How can a small helical protein cover a patch of exposed nonpolar side chains while satisfying the acidic and basic groups around it? That is the problem posed by this site on the viral interleukin-10 homolog of human cytomegalovirus.

Target: SEEAKPATTTIKNTKPQCRPEDYATRLQDLRVTFHRVKPTLQREDDYSVWLDGTVVKGCWGCSVMDWLLRRYLEIVFPAGDHVYPGLKTELHSMRSTLESIYKDMRQCPLLGCGDKSVISRLSQEAERKSDNGTRKGLSELDTLFSRLEEYLHSRK

Starting minibinder, 82 residues: GEAEEHRKFEALLDTLLPLLRQMKATDDEDEIQRLIDQIIAALRRFARENAEDPTLRSLGKIATIAAAFSIKAILAKKAANR

Backbone model:
Amino acid sequence: SEEAKPATTTIKNTKPQCRPEDYATRLQDLRVTFHRVKPTLQREDDYSVWLDGTVVKGCWGCSVMDWLLRRYLEIVFPAGDHVYPGLKTELHSMRSTLESIYKDMRQCPLLGCGDKSVISRLSQEAERKSDNGTRKGLSELDTLFSRLEEYLHSRK
Amino acid sequence: GEAEEHRKFEALLDTLLPLLRQMKATDDEDEIQRLIDQIIAALRRFARENAEDPTLRSLGKIATIAAAFSIKAILAKKAANR
């Protein structure tokens, strides 16, 4: 281990985590936690796969994944505390783990994609503080985790 | 292929963004409703025209979700300003 230094400690790691396998443990933690709350989040049978796996492998994959991760971290999880107050611990755990993944991905070519202005411009035109789609978004977390895993492996 | 899909999705967003900006700029409730109808129509047309392309289907759903949030945020802000 390394002795702590002020402010910019040399690190936990010497460089960003950029390989798919570097995310495997955190992805498993997300799936385990989701499995515990799945019966509550998927009580409604009206959930469907809305994100086709081919989109994350194509030229829009980086922009789509960045948008999805930001949507979940900034909108879906924060609203989830009010929609499912009994699941705060689990929702906080999943949000924290996903945020850790997102931060590491942003420091790598994994989310250093080029022009994502089109999707970002649509998001910038609107306030995203809404409960609309929060239940649906939380119910589809297993799909998000699968698409994230597919994305990571497609980028090597 | 992928270049054509890129062009089609960009064209959809180029249609949607001005409609959202017009919604932000007006307080005329009839105009707001007409703009919402135009946004919905554009999204449905895109989905219909690209139903056999899995990539464009998913992008259309993403655009639909983003537009729904945009519309709700715009309407909520207008209600707060009254």

All structures and outcomes here are computed, and real binding may differ. The starting sequence, which the model cannot place reliably on the target, is the first working design. Edited residues always belong to the binder.

## Mutant 1

What does tyrosine in place of each of Glu2, Ser58 and Phe69 do?

Prediction: The combination is neutral. Placement remains uncertain, and the working design stays.

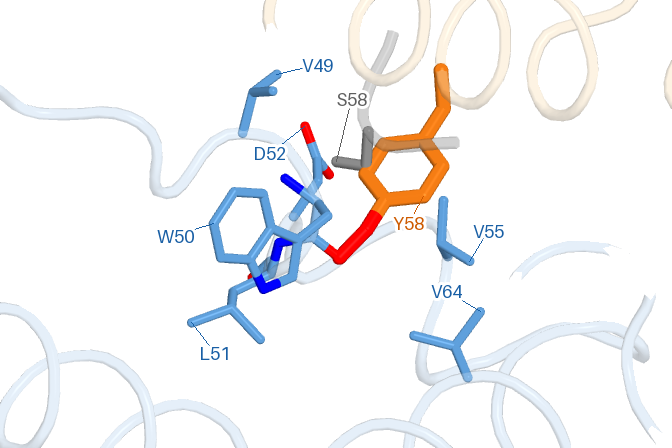
Tyrosine in place of Ser58 near target Leu51 and Val55, with the old side chain gray, the new orange and target residues blue. Only one of the repeated predictions is pictured each time, with dashes for its possible hydrogen bonds; the description keeps to bonds found in a majority of the models.

## Mutant 2

What about tryptophan in place of both Phe9 and Lys61, with aspartate in place of Ile65?

Prediction: The mutant is inferior by the score and is dropped. No dependable contacts explain why.

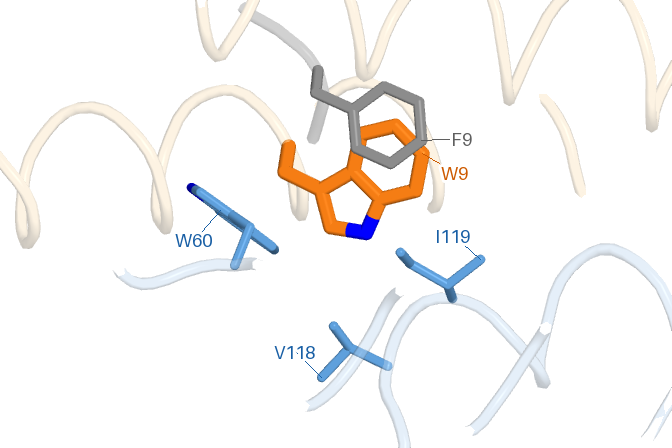
Tryptophan in place of Phe9, near target Trp60, Val118 and Ile119.

## Mutant 3

What follows from glutamine in place of Glu5 and isoleucine in place of Leu17 on helix 1, plus isoleucine in place of Ala66 on helix 3?

Prediction: These edits are expected to strengthen binding, giving a new working design with a defined pose. Gln5 hydrogen-bonds to target Trp60, Ile17 rests against target Arg121, Leu122 and Glu125, and Ile66 meets target Trp67 and Leu122. Added nonpolar bulk at 66 plausibly helps, though no edit is tested alone.

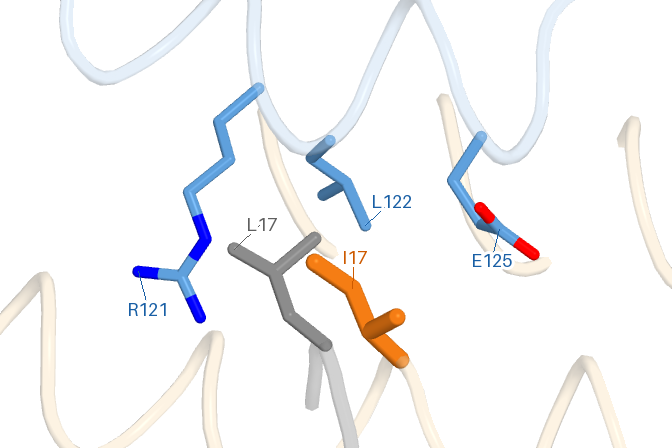
Isoleucine in place of Leu17, near target Arg121, Leu122 and Glu125.

## Mutant 4

Pro54 touches target Thr54, and Leu59 target Trp60. What happens with leucine in place of Pro54 and methionine in place of Leu59?

Prediction: The pair is strongly deleterious and is discarded. The pose becomes uncertain, perhaps because both replacements are more flexible.

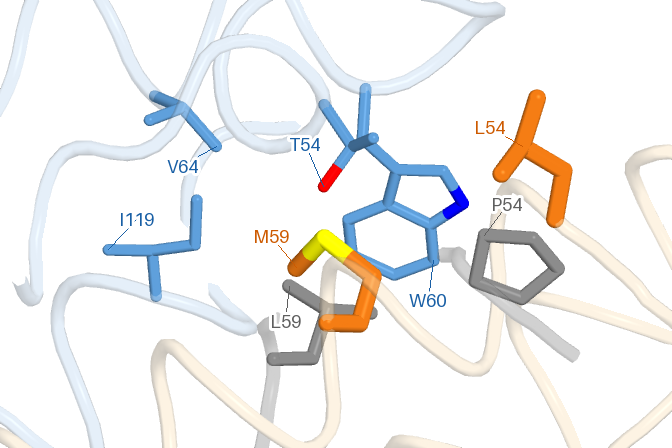
Leucine in place of Pro54 and methionine in place of Leu59, near target Thr54 and Trp60.

## Mutant 5

Ser58 and Ser70 contact target Val55 and Ala126 respectively, while Lys61 grazes target Trp50. How do phenylalanine in place of Ser58, isoleucine in place of Lys61 and asparagine in place of Ser70 fare?

Prediction: Modelled binding weakens, so none is kept. Without a reliable pose, the cause is unclear.

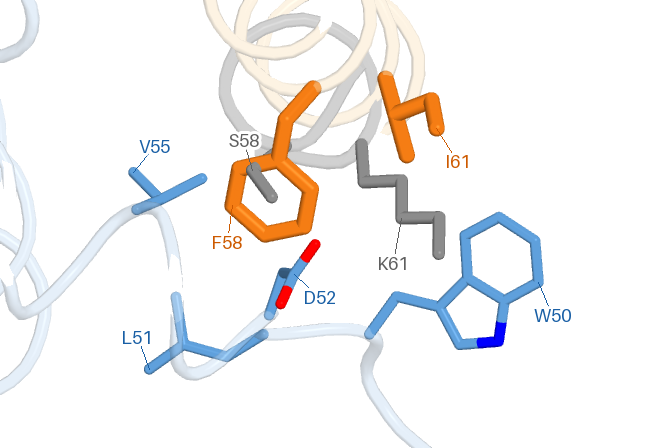
Phenylalanine in place of Ser58 and isoleucine in place of Lys61, near target Trp50 and Val55.

## Mutant 6

His6 and Leu59 both lean on target Trp60. What comes of leucine in place of His6 and methionine in place of Leu59?

Prediction: The edits are deleterious and are set aside. Placement turns doubtful, possibly through disturbed packing around that tryptophan.

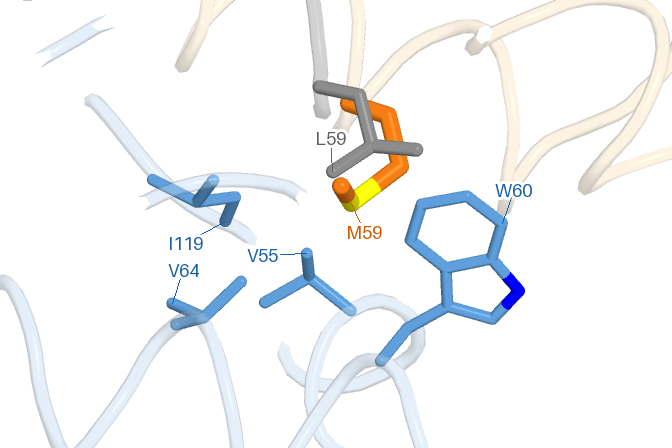
Methionine in place of Leu59, near target Val55 and Trp60.

## Mutant 7

Ser58 lies against target Val55, and Phe69 against target Gly133. What does aspartate in place of each do?

Prediction: The pair is beneficial and enters the working design. Asp69 forms a salt bridge with target Arg71, as does binder Lys77 with target Glu127. Asp58 touches target Leu51 and hydrogen-bonds to the target's Val55 backbone. These gains probably outweigh its repulsion from nearby target Asp52.

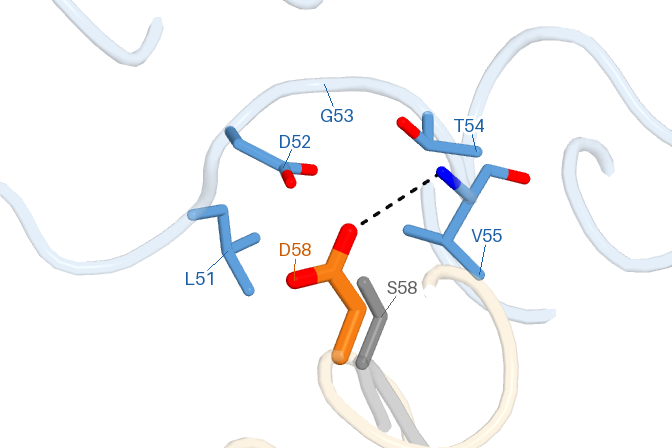
Aspartate in place of Ser58, near target Leu51, Asp52 and Val55.

## Mutant 8

Leu59 covers target Val55 and Trp60, and Ile62 target Val64 and Trp67. What about phenylalanine in place of Leu59 and methionine in place of Ile62?

Prediction: Binding is expected to weaken greatly, and both are rejected. No trustworthy pose remains, suggesting that shape matters here as well as hydrophobicity.

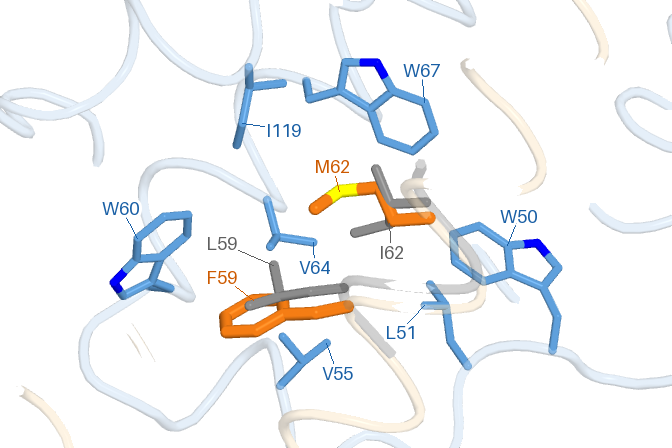
Phenylalanine in place of Leu59 and methionine in place of Ile62, near target Trp60 and Trp67.

## Mutant 9

Leu16 meets target Leu122, Asp58 target Leu51 and Val55, and Lys72 target Asn132. How do phenylalanine in place of Leu16, tyrosine in place of Asp58 and histidine in place of Lys72 compare?

Prediction: The mutant is inferior by the score, so the working design stands. The rings keep those neighbors and Tyr58 reaches target Val64, but losing the backbone hydrogen bond at 58 and binder Lys77's salt bridge may cost more.

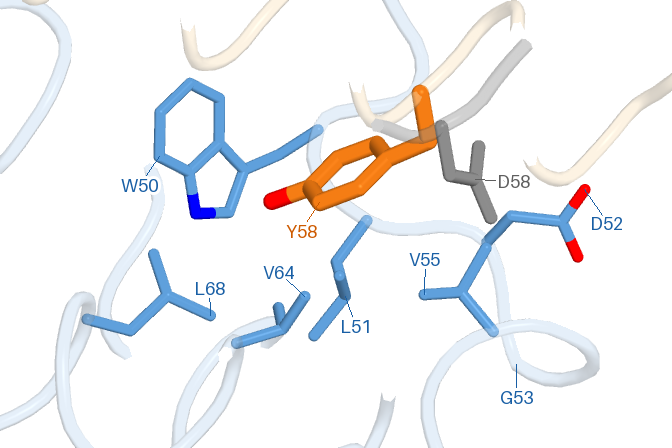
Tyrosine in place of Asp58, near target Leu51, Val55 and Val64.

## Mutant 10

Gln5 hydrogen-bonds to target Trp60, Phe9 contacts target Trp60, Val118 and Ile119, and Asp69 pairs with target Arg71. What results from valine in place of Gln5, tyrosine in place of Phe9 and glutamate in place of Asp69?

Prediction: The set is deleterious and is not kept. Glu69 preserves the salt bridge, but Val5 loses the hydrogen bond and Tyr9 engages only target Val118. A looser hold on target Trp60 may be responsible.

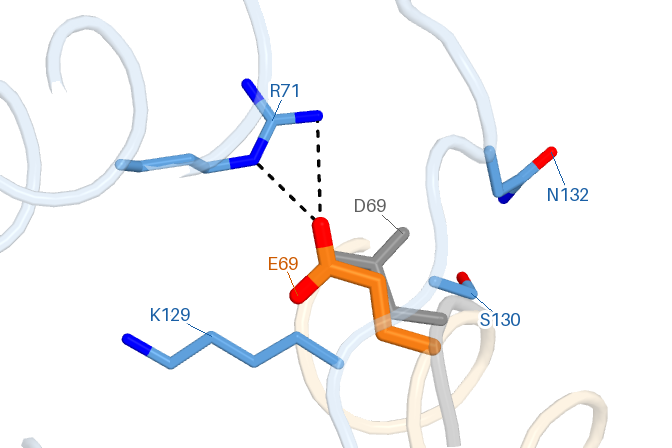
Glutamate in place of Asp69, near target Arg71.

## Mutant 11

Lys24 pairs with target Glu125, Lys72 touches target Asn132, and Ala73 target Glu127. What about arginine in place of Lys24, asparagine in place of Lys72 and serine in place of Ala73?

Prediction: The effect is neutral, and nothing carries forward. Arg24 bridges target Glu125 and Glu127, and Ser73 hydrogen-bonds to the target's Arg128 backbone. Reduced packing at binder positions 17 and 72 may offset this.

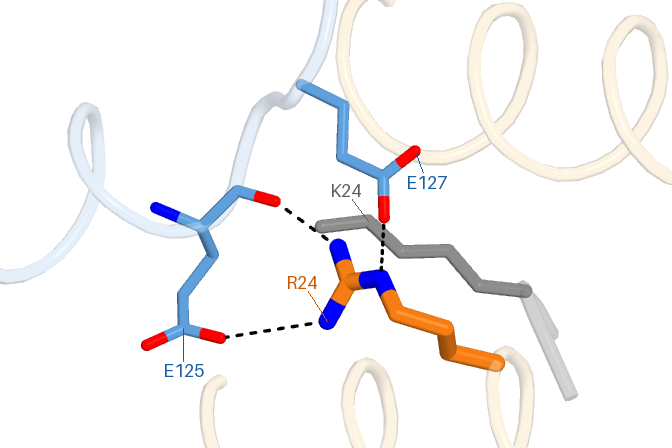
Arginine in place of Lys24, near target Glu125 and Glu127.

## Mutant 12

Ile65 sits against target Trp50, Trp67 and Arg71, the last also paired with binder Asp69. What happens with aspartate in place of Ile65 and serine in place of Asp69?

Prediction: Computed binding is essentially unchanged, and the working design stays. Asp65 takes over the salt bridge but leaves target Trp67, suggesting that either position can supply the acid.

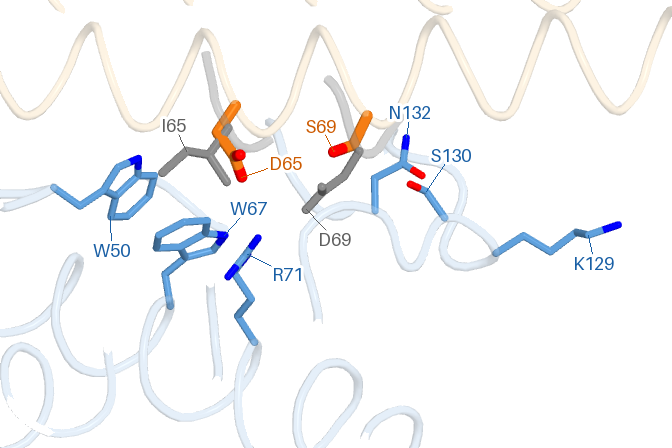
Aspartate in place of Ile65 and serine in place of Asp69, near target Trp50 and Arg71.

## Mutant 13

Asp58 lies near target Asp52, Lys72 touches target Asn132, and Lys77 pairs with target Glu127. What does asparagine in place of both Asp58 and Lys72 do, alongside arginine in place of Lys77?

Prediction: The edits are neutral and are not adopted. Asn58 hydrogen-bonds to target Asp52 and Arg77 keeps the bridge, perhaps balanced by Asn72's fainter contact.

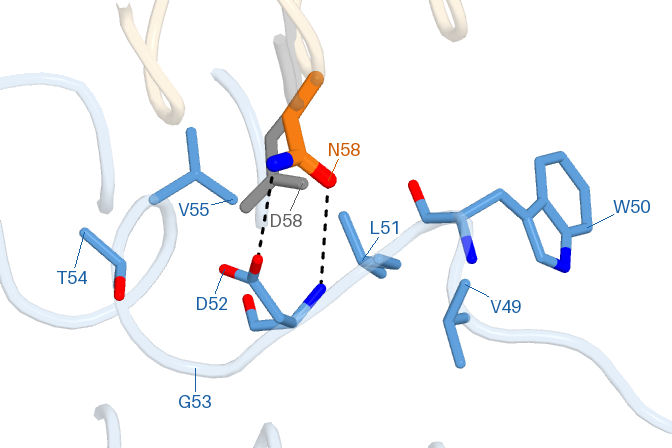
Asparagine in place of Asp58, near target Asp52 and Val55.

## Mutant 14

His6 contacts target Trp60 and Val118, while Asp14 pairs with target Arg121. How does tyrosine in place of each fare?

Prediction: Binding is expected to weaken, so both are dropped. Tyr6 leaves target Val118, and Tyr14 merely brushes target Arg121. The lost salt bridge is a likely contributor.

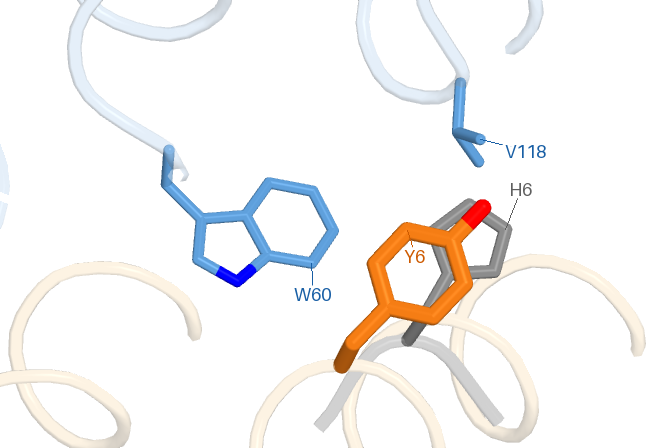
Tyrosine in place of His6, near target Trp60 and Val118.

## Mutant 15

Leu13 touches target Val118, Arg121 and Leu122, Lys24 pairs with target Glu125, and Asp58 meets target Val55 near Asp52. What follows from valine in place of Leu13, arginine in place of Lys24 and serine in place of Asp58?

Prediction: This mutant is far superior by the score and becomes the working design. Val13 keeps target Val118 and Leu122, Arg24 keeps the salt bridge, Ser58 rests on target Val55, and binder Glu10 now pairs with target Arg121. A better fit at 13 and less repulsion at 58 may combine, though neither is isolated, and mutant 13 removes the same charge without net gain.

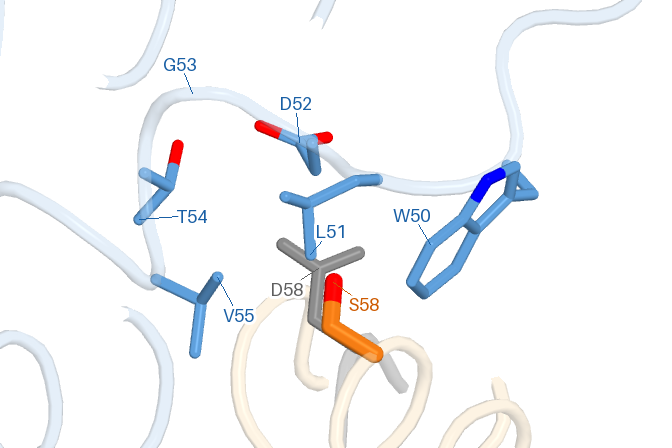
Serine in place of Asp58, near target Asp52 and Val55.

## What does this target want from a binder?

Mutant 15 is the best overall, far superior to the start by the score: GEAEQHRKFEALVDTLIPLLRQMRATDDEDEIQRLIDQIIAALRRFARENAEDPTLRSLGKIATIIAADSIKAILAKKAANR

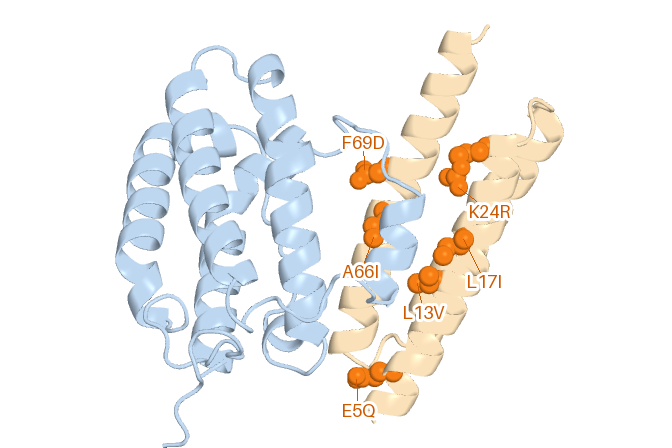
The final complex, target pale blue and binder pale orange, with side chains that differ from the start as orange spheres.

The predictions favor a nonpolar center, where binder Phe9, Val13, Ile17, Leu59, Ile62 and Ile66 cover target Trp60, Trp67, Val118 and Leu122, with binder Gln5 and His6 also holding target Trp60. Around it they favor complementary charges: acids at binder positions 10 and 14 for target Arg121, an acid at 69 or 65 for target Arg71, and bases at 21 and 24 for target Glu125. The best design has a small, uncharged serine at 58.

They disfavor combinations that replace Leu59 with methionine or phenylalanine, put aromatic rings at 14 or 58 in the established interface, or loosen contact with target Trp60. Because every mutant combines edits, these preferences remain inferences.